# Fitting a nanobody to a bacterial helix-turn-helix protein

A single tryptophan sat in a loop between two helices of the target, a bacterial helix-turn-helix protein, with histidines and acidic side chains on the surrounding surface. The binder was a nanobody. The structures and binding effects described here, however plausible, were computed and never measured.

Target sequence: MTIPAHRIAFGERLRTLRRELGWSSQEAFAHHVGLDRTYISGLERGSRNPTLDVIVKLAHGLDVKPAELLSTIY

Starting nanobody: QVQLVESGGGLVQVGGSLRLSCVVSGSIVSVSSMGWYRQAPGKRREMVADIFEDGREYYAGSVKGRFTISRDNAKKTSYLQMNNVKPEDTGVYYCRLRSNDRYWGQGTQVTVSS

The two are predicted to dock like this:
């Protein structure tokens, strides 16, 4: 078990919000926020540790507050 | 100073078509993307379609193949062609513009009746 629980929680929350808000494709969403699809995939699987700037970029792309992306982390 | 005005909403029968327009006014340096979002009562606003400066088009899975987004840069206008509409397409449709900042229109109601 090598992936921290908070990264898994963030990744699943990101995937949930992305899909709920109409971004059914990782590629489309990655292009929308200016990131690589493989990086988005890594975030959603918990294999990447996003910086604060990346979290803000994702939230802006989803038109949500950054806090919503962090809401499942304890 | 920047305003987005949507038009073309209204009542449309299931299976019918409707064309929404969004006109941008005011001073804008550049436009990176224009998009359409919708919100049904009691639901969060969702992306429907987006068109980028390079011309790439993105669609929500629920509308792909039925809706088409386009833009006319000379007229500073975005269009959403809605074909084969379904009851679940009912909602308020918002135009969105992204540049250095993000701008929203006031919305236009689309109601799909059987």

Residues are numbered sequentially along each chain, without an antibody numbering scheme. Each trial was compared with the parent, meaning the best design up to that point. The starting nanobody could not be placed on the target with confidence.

## Y58N and R102K

The first trial combined Y58N in CDR2 with R102K in CDR3 and gave a poorer predicted binder. One swap traded an aromatic ring for a small amide, while the other kept a positive charge. Neither parent nor variant had a reliable pose, so contacts could not explain the loss, and both swaps were dropped.

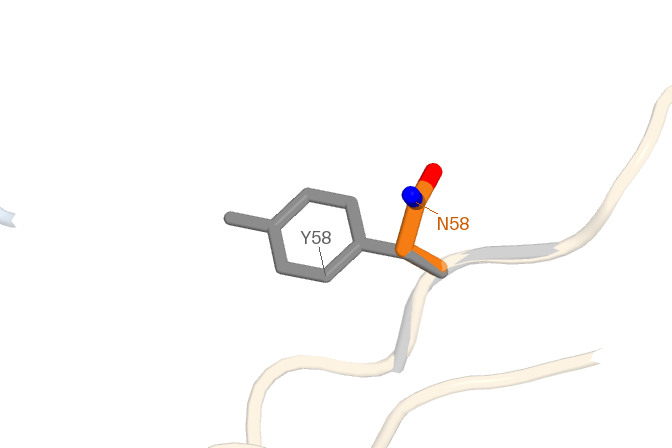
Y58N with the old binder laid onto the new pose, the old side chain gray and the new one orange; target residues, blue in these close-ups, are too distant to appear. Only one of the repeated predictions is pictured each time, with dashes for its possible hydrogen bonds; the description keeps to bonds found in a majority of the models.

## Y58M

Y58M on its own was also predicted to diminish binding. Methionine is hydrophobic but has neither the flat ring nor the hydroxyl of tyrosine. With the pose still uncertain, there was no telling which feature mattered, and Tyr58 stayed.

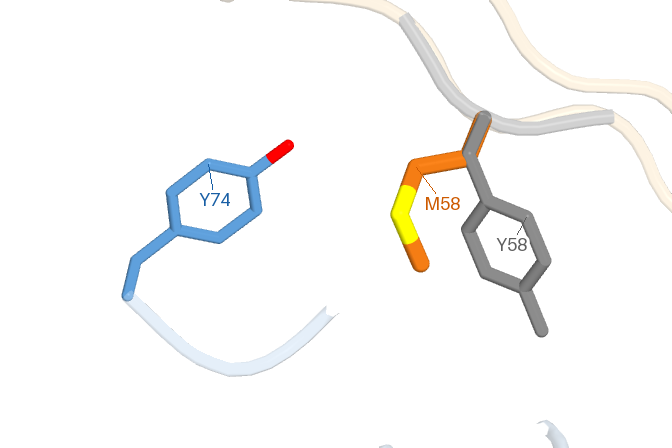
Y58M near target Tyr74, with the old binder laid onto the new pose.

## R98E

With the charge reversal R98E in CDR3, predicted affinity increased. The nanobody now settled into a definite pose, in which Glu98 just grazed target His60. So light a touch hardly explained the gain; perhaps it helped to remove a positive charge from a loop that also carried Arg96 and Arg102. This design became the parent.

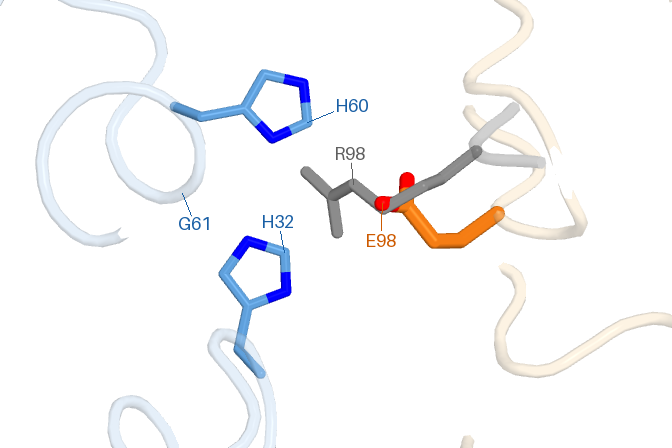
R98E with target His32, His60 and Gly61.

## F52D

F52D in CDR2 was predicted to destabilize the complex severely. The parent's Phe52 had packed against target His31 and His32, and with aspartate there the pose became uncertain. A short carboxylate probably could not replace a broad ring lying against two imidazoles. Phe52 was retained.

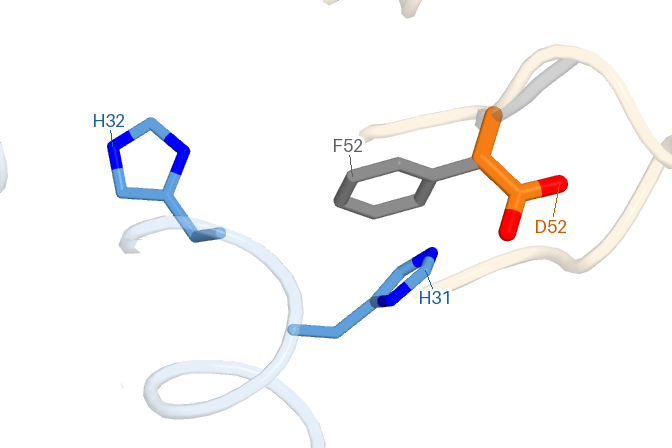
F52D beside target His31 and His32, with the variant laid onto the earlier design's pose.

## D50A

Trimming another CDR2 residue, with D50A, was expected to reduce affinity sharply. Binder Asp50 had rested against target Trp23, and the alanine variant had no dependable pose. In this parent, that packing may have helped hold the nanobody in place, and the swap was rejected.

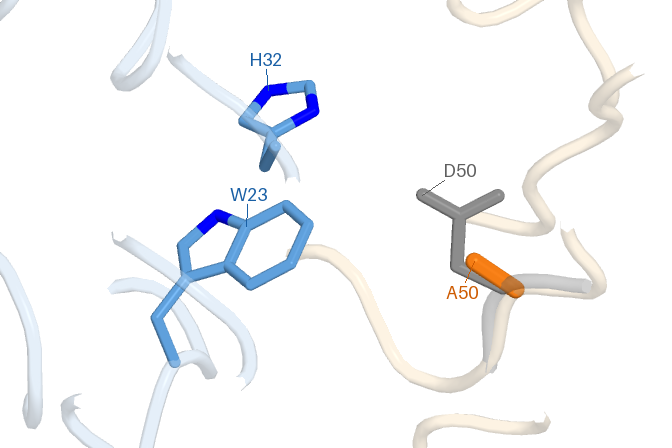
D50A beside target Trp23 and His32, with the variant laid onto the earlier design's pose.

## Y58F

The conservative swap Y58F made a poorer predicted binder. Tyr58 had lain against Glu27, Ala28 and His31 on a target helix, whereas the phenylalanine variant could not be placed confidently. Only the hydroxyl was removed, which suggested that it mattered at this partly polar patch, although no hydrogen bond to the target was evident. The tyrosine stayed.

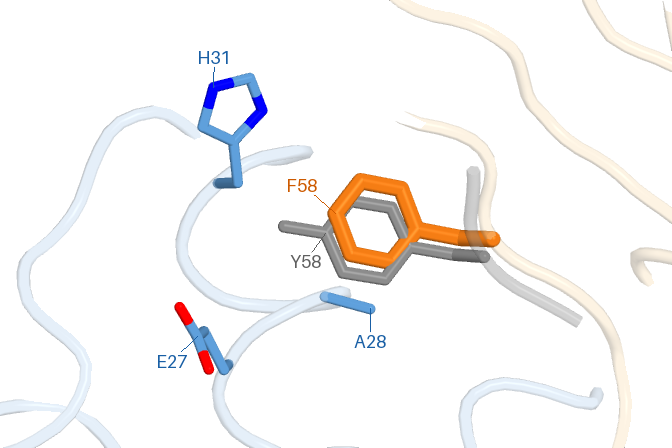
Y58F with target Glu27, Ala28 and His31.

## R96I and R102E

Predicted affinity decreased steeply when R96I and R102E were made together in CDR3. Arg96 had only brushed target His32, but Arg102 had packed on target His60 and hydrogen-bonded to its backbone. The variant lost its defined pose. Glutamate cannot donate such a bond and might be repelled by the nearby target Asp63, though the trial could not separate the two swaps. Neither was kept.

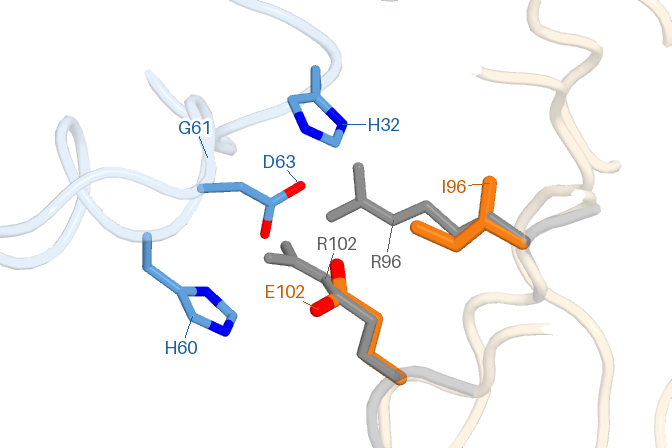
R96I and R102E near target His32, His60, Gly61 and Asp63, with the variant laid onto the earlier design's pose.

## F52H and R102H

The pair F52H and R102H was predicted to diminish binding. Phe52 had covered target His31 and His32 while Arg102 held target His60, and the variant's placement was unreliable. Histidine is smaller and more polar than phenylalanine, and shorter than arginine and mostly uncharged, so either swap could have been responsible. The parent was unchanged.

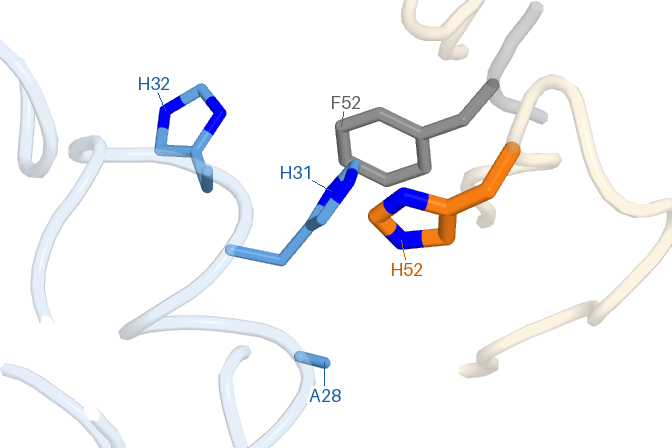
F52H with target Ala28, His31 and His32.

## S32K and F52Y

S32K in CDR1 together with F52Y was predicted to boost binding. Binder Ser32 had made no lasting contact, while the longer lysine just reached target His31 and His32. Tyr52 packed on His31 but no longer on His32. Extra reach and a ring with a polar tip could both suit these histidines, but neither swap was tested alone. Both were carried forward.

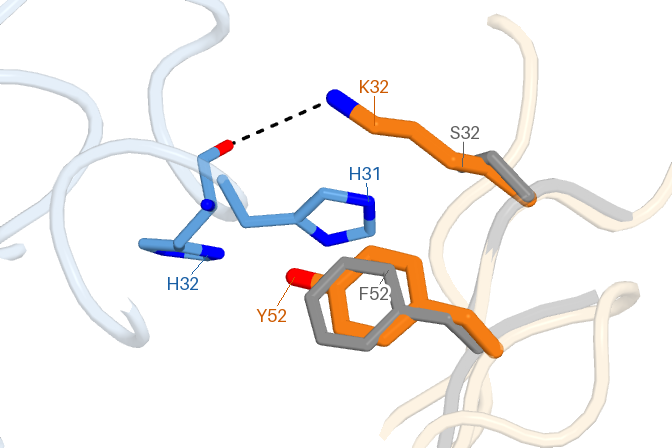
S32K and F52Y with target His31 and His32.

## I28V

I28V in CDR1 left predicted affinity essentially unchanged. Neither isoleucine nor valine made steady contact with the target, so the missing carbon presumably cost the interface nothing. The parent kept Ile28.

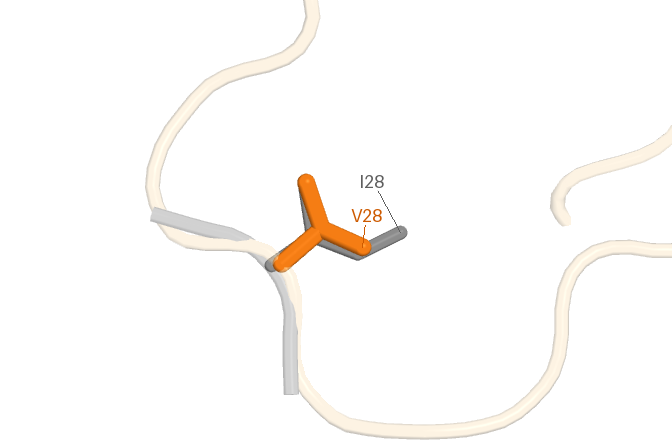
I28V, with no target residue near enough to be drawn.

## R102Y

R102Y gave a much poorer predicted binder. In this parent, Arg102 formed a salt bridge with target Asp63 as well as packing on His60 and bonding to its backbone. Tyrosine gave up all of that for a glancing touch on target His32. Elsewhere, binder Arg45 picked up a salt bridge with Asp63 and binder Met47 lost its packing on target Gly22, suggesting that the interface had shifted. The new bridge apparently did not compensate, and the swap was discarded.

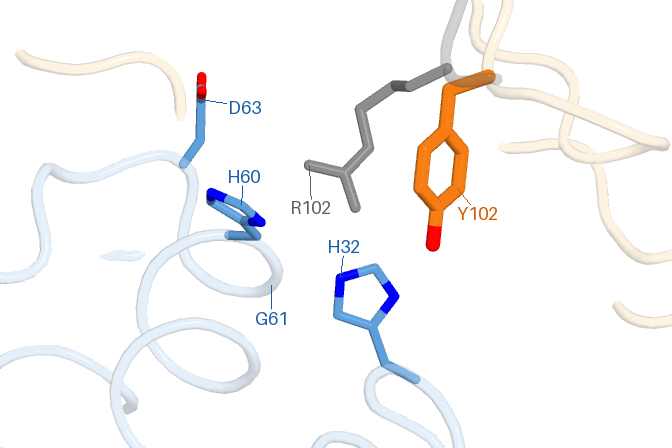
R102Y with target His32, His60, Gly61 and Asp63.

## R56K

R56K in CDR2 was predicted to have little effect on binding. Both side chains were positive and both merely skimmed target His31, so the guanidinium group seemed to offer nothing special here. The parent stood.

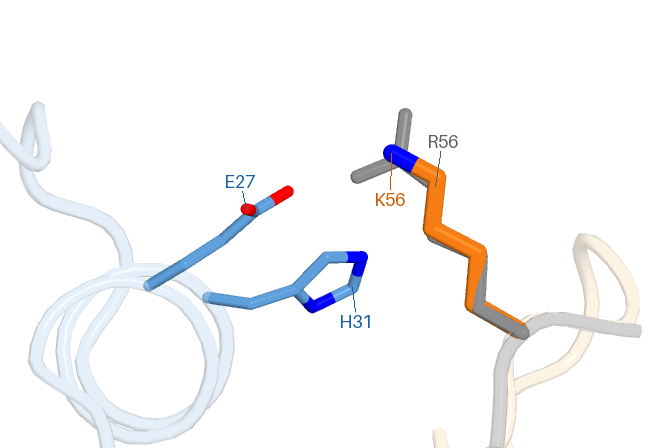
R56K with target Glu27 and His31.

## R102H

Made alone, R102H was expected to reduce affinity. Histidine kept no steady target contact, forfeiting the arginine's hold on His60 and its salt bridge with Asp63. As with tyrosine, the likely problem was the lack of a positive charge at the end of a long, flexible side chain. Arg102 remained.

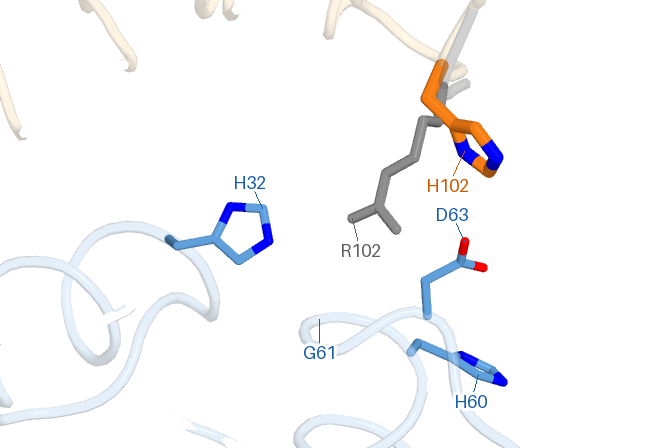
R102H with target His32, His60, Gly61 and Asp63.

## S30N, R56K and R102K

Combining S30N, R56K and R102K produced about the same predicted affinity as the parent. Binder position 30, in CDR1, stayed clear of the target, and Lys56 skimmed target His31 as arginine had. Lys102 lost the packing on target His60 but preserved the backbone hydrogen bond and the Asp63 salt bridge, consistent with lysine supplying the essential chemistry. Binder Asp54 gained a hydrogen bond to His31, but with no net benefit the set was not adopted.

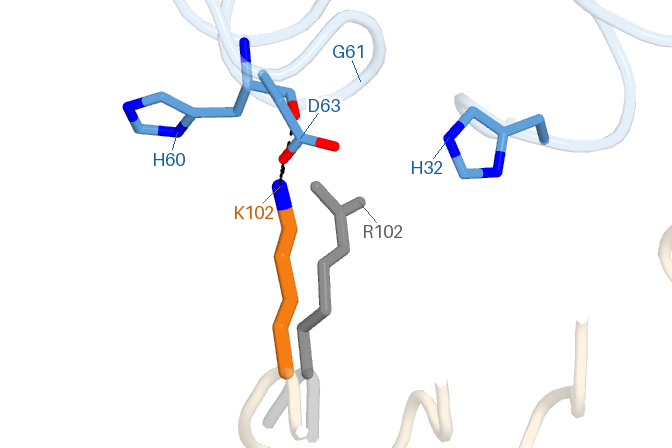
R102K with target His32, His60, Gly61 and Asp63.

## R56K, E57I and R102K

R56K, E57I and R102K together were predicted to stabilize the complex. Lys56 now packed properly on target His31, and Lys102 again kept the bond to the His60 backbone and the bridge to Asp63. Binder Tyr52 gained a hydrogen bond to target His32, and binder Asp54 gained one to His31.

Position 57 made no steady target contact as either glutamate or isoleucine. The β-branched residue may have helped indirectly by settling CDR2, but this design differed from the previous trial's at position 30 too, so E57I was not isolated. All three swaps entered the parent.

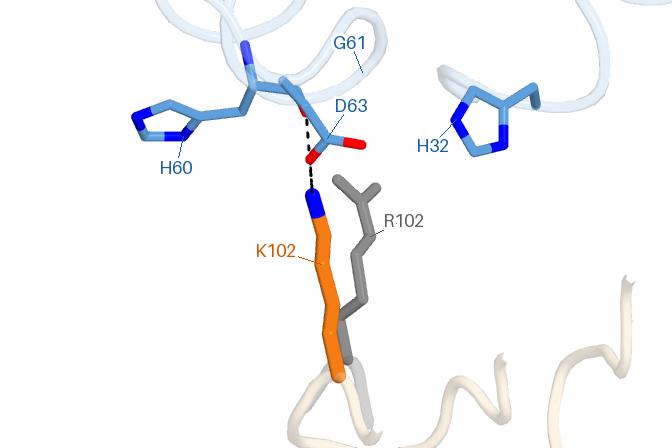
R102K with target His32, His60, Gly61 and Asp63.

## D50A in the later parent

Repeated in this background, D50A was expected to enhance affinity. Binder Asp50 now only grazed target Trp23 and His32, and alanine made no steady contact. Binder Arg44 also lost a salt bridge with target Glu20, so the contacts alone did not explain the gain. Possibly, once its neighbours in CDR2 gripped the histidines, the aspartate was no longer needed for packing and had become a carboxylate that was costly to shield from water. The swap was kept.

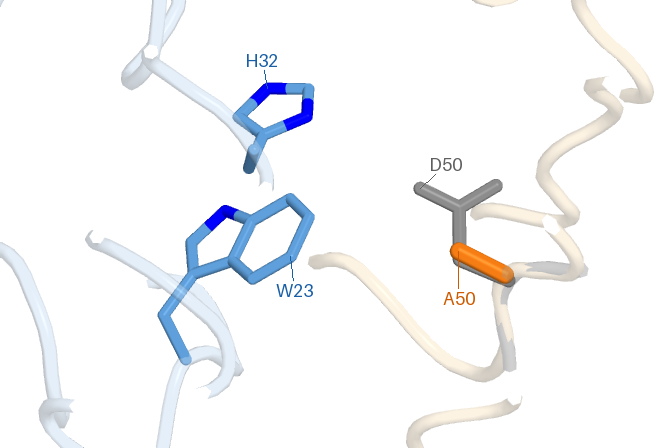
D50A with target Trp23 and His32.

## The final design

That design was the best overall, with a confidently modelled interface and far better predicted binding than the start. It carried S32K, D50A, F52Y, R56K, E57I, R98E and R102K.

Final nanobody: QVQLVESGGGLVQVGGSLRLSCVVSGSIVSVKSMGWYRQAPGKRREMVAAIYEDGKIYYAGSVKGRFTISRDNAKKTSYLQMNNVKPEDTGVYYCRLESNDKYWGQGTQVTVSS

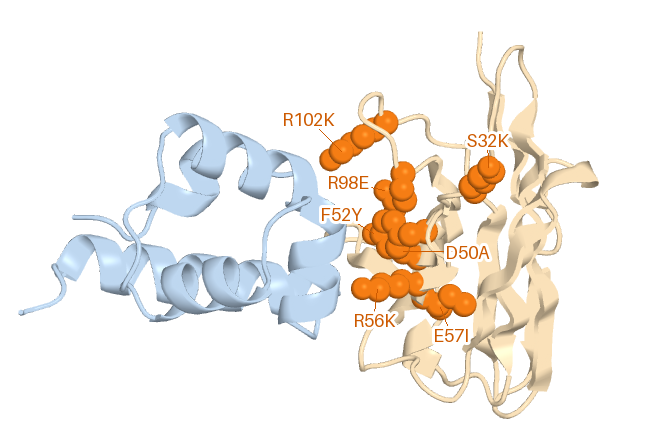
The whole final complex, with the target pale blue, the binder pale orange and side chains that differ from the start as orange spheres.

## What this target wants

The predictions favored aromatic and polar side chains from CDR2 around target His31 and His32. Binder Tyr52 packed on both and hydrogen-bonded to His32, Asp54 bonded to His31, and Lys56 lay against it. Tyr58 covered target Glu27, Ala28 and His31. Aspartate at binder position 52 was strongly disfavored, and at position 58 neither methionine nor phenylalanine could stand in for tyrosine.

In CDR3, the predictions favored arginine or lysine at position 102, able to reach both the target's His60 backbone and Asp63; histidine and tyrosine were the side chains to avoid, and probably glutamate too. Binder Arg96 also paired with Asp63 in the final model, while position 98 did better as glutamate than as arginine.

The unchanged framework completed the modelled interface. Binder Arg44 and Glu46 packed on target Leu21, and Arg44 bridged to target Glu68 despite lying near the like charge of target Arg13. Binder Met47 made a backbone hydrogen bond with Leu21 and packed on target Gly22 and Trp23. Binder Ala60 also rested on Gly22, and the backbone of binder Gly61 bonded to target Ser24. Near Trp23, the predictions favored a small, neutral residue at binder position 50 only in the later background, a reminder that a swap's value can depend on the residues around it.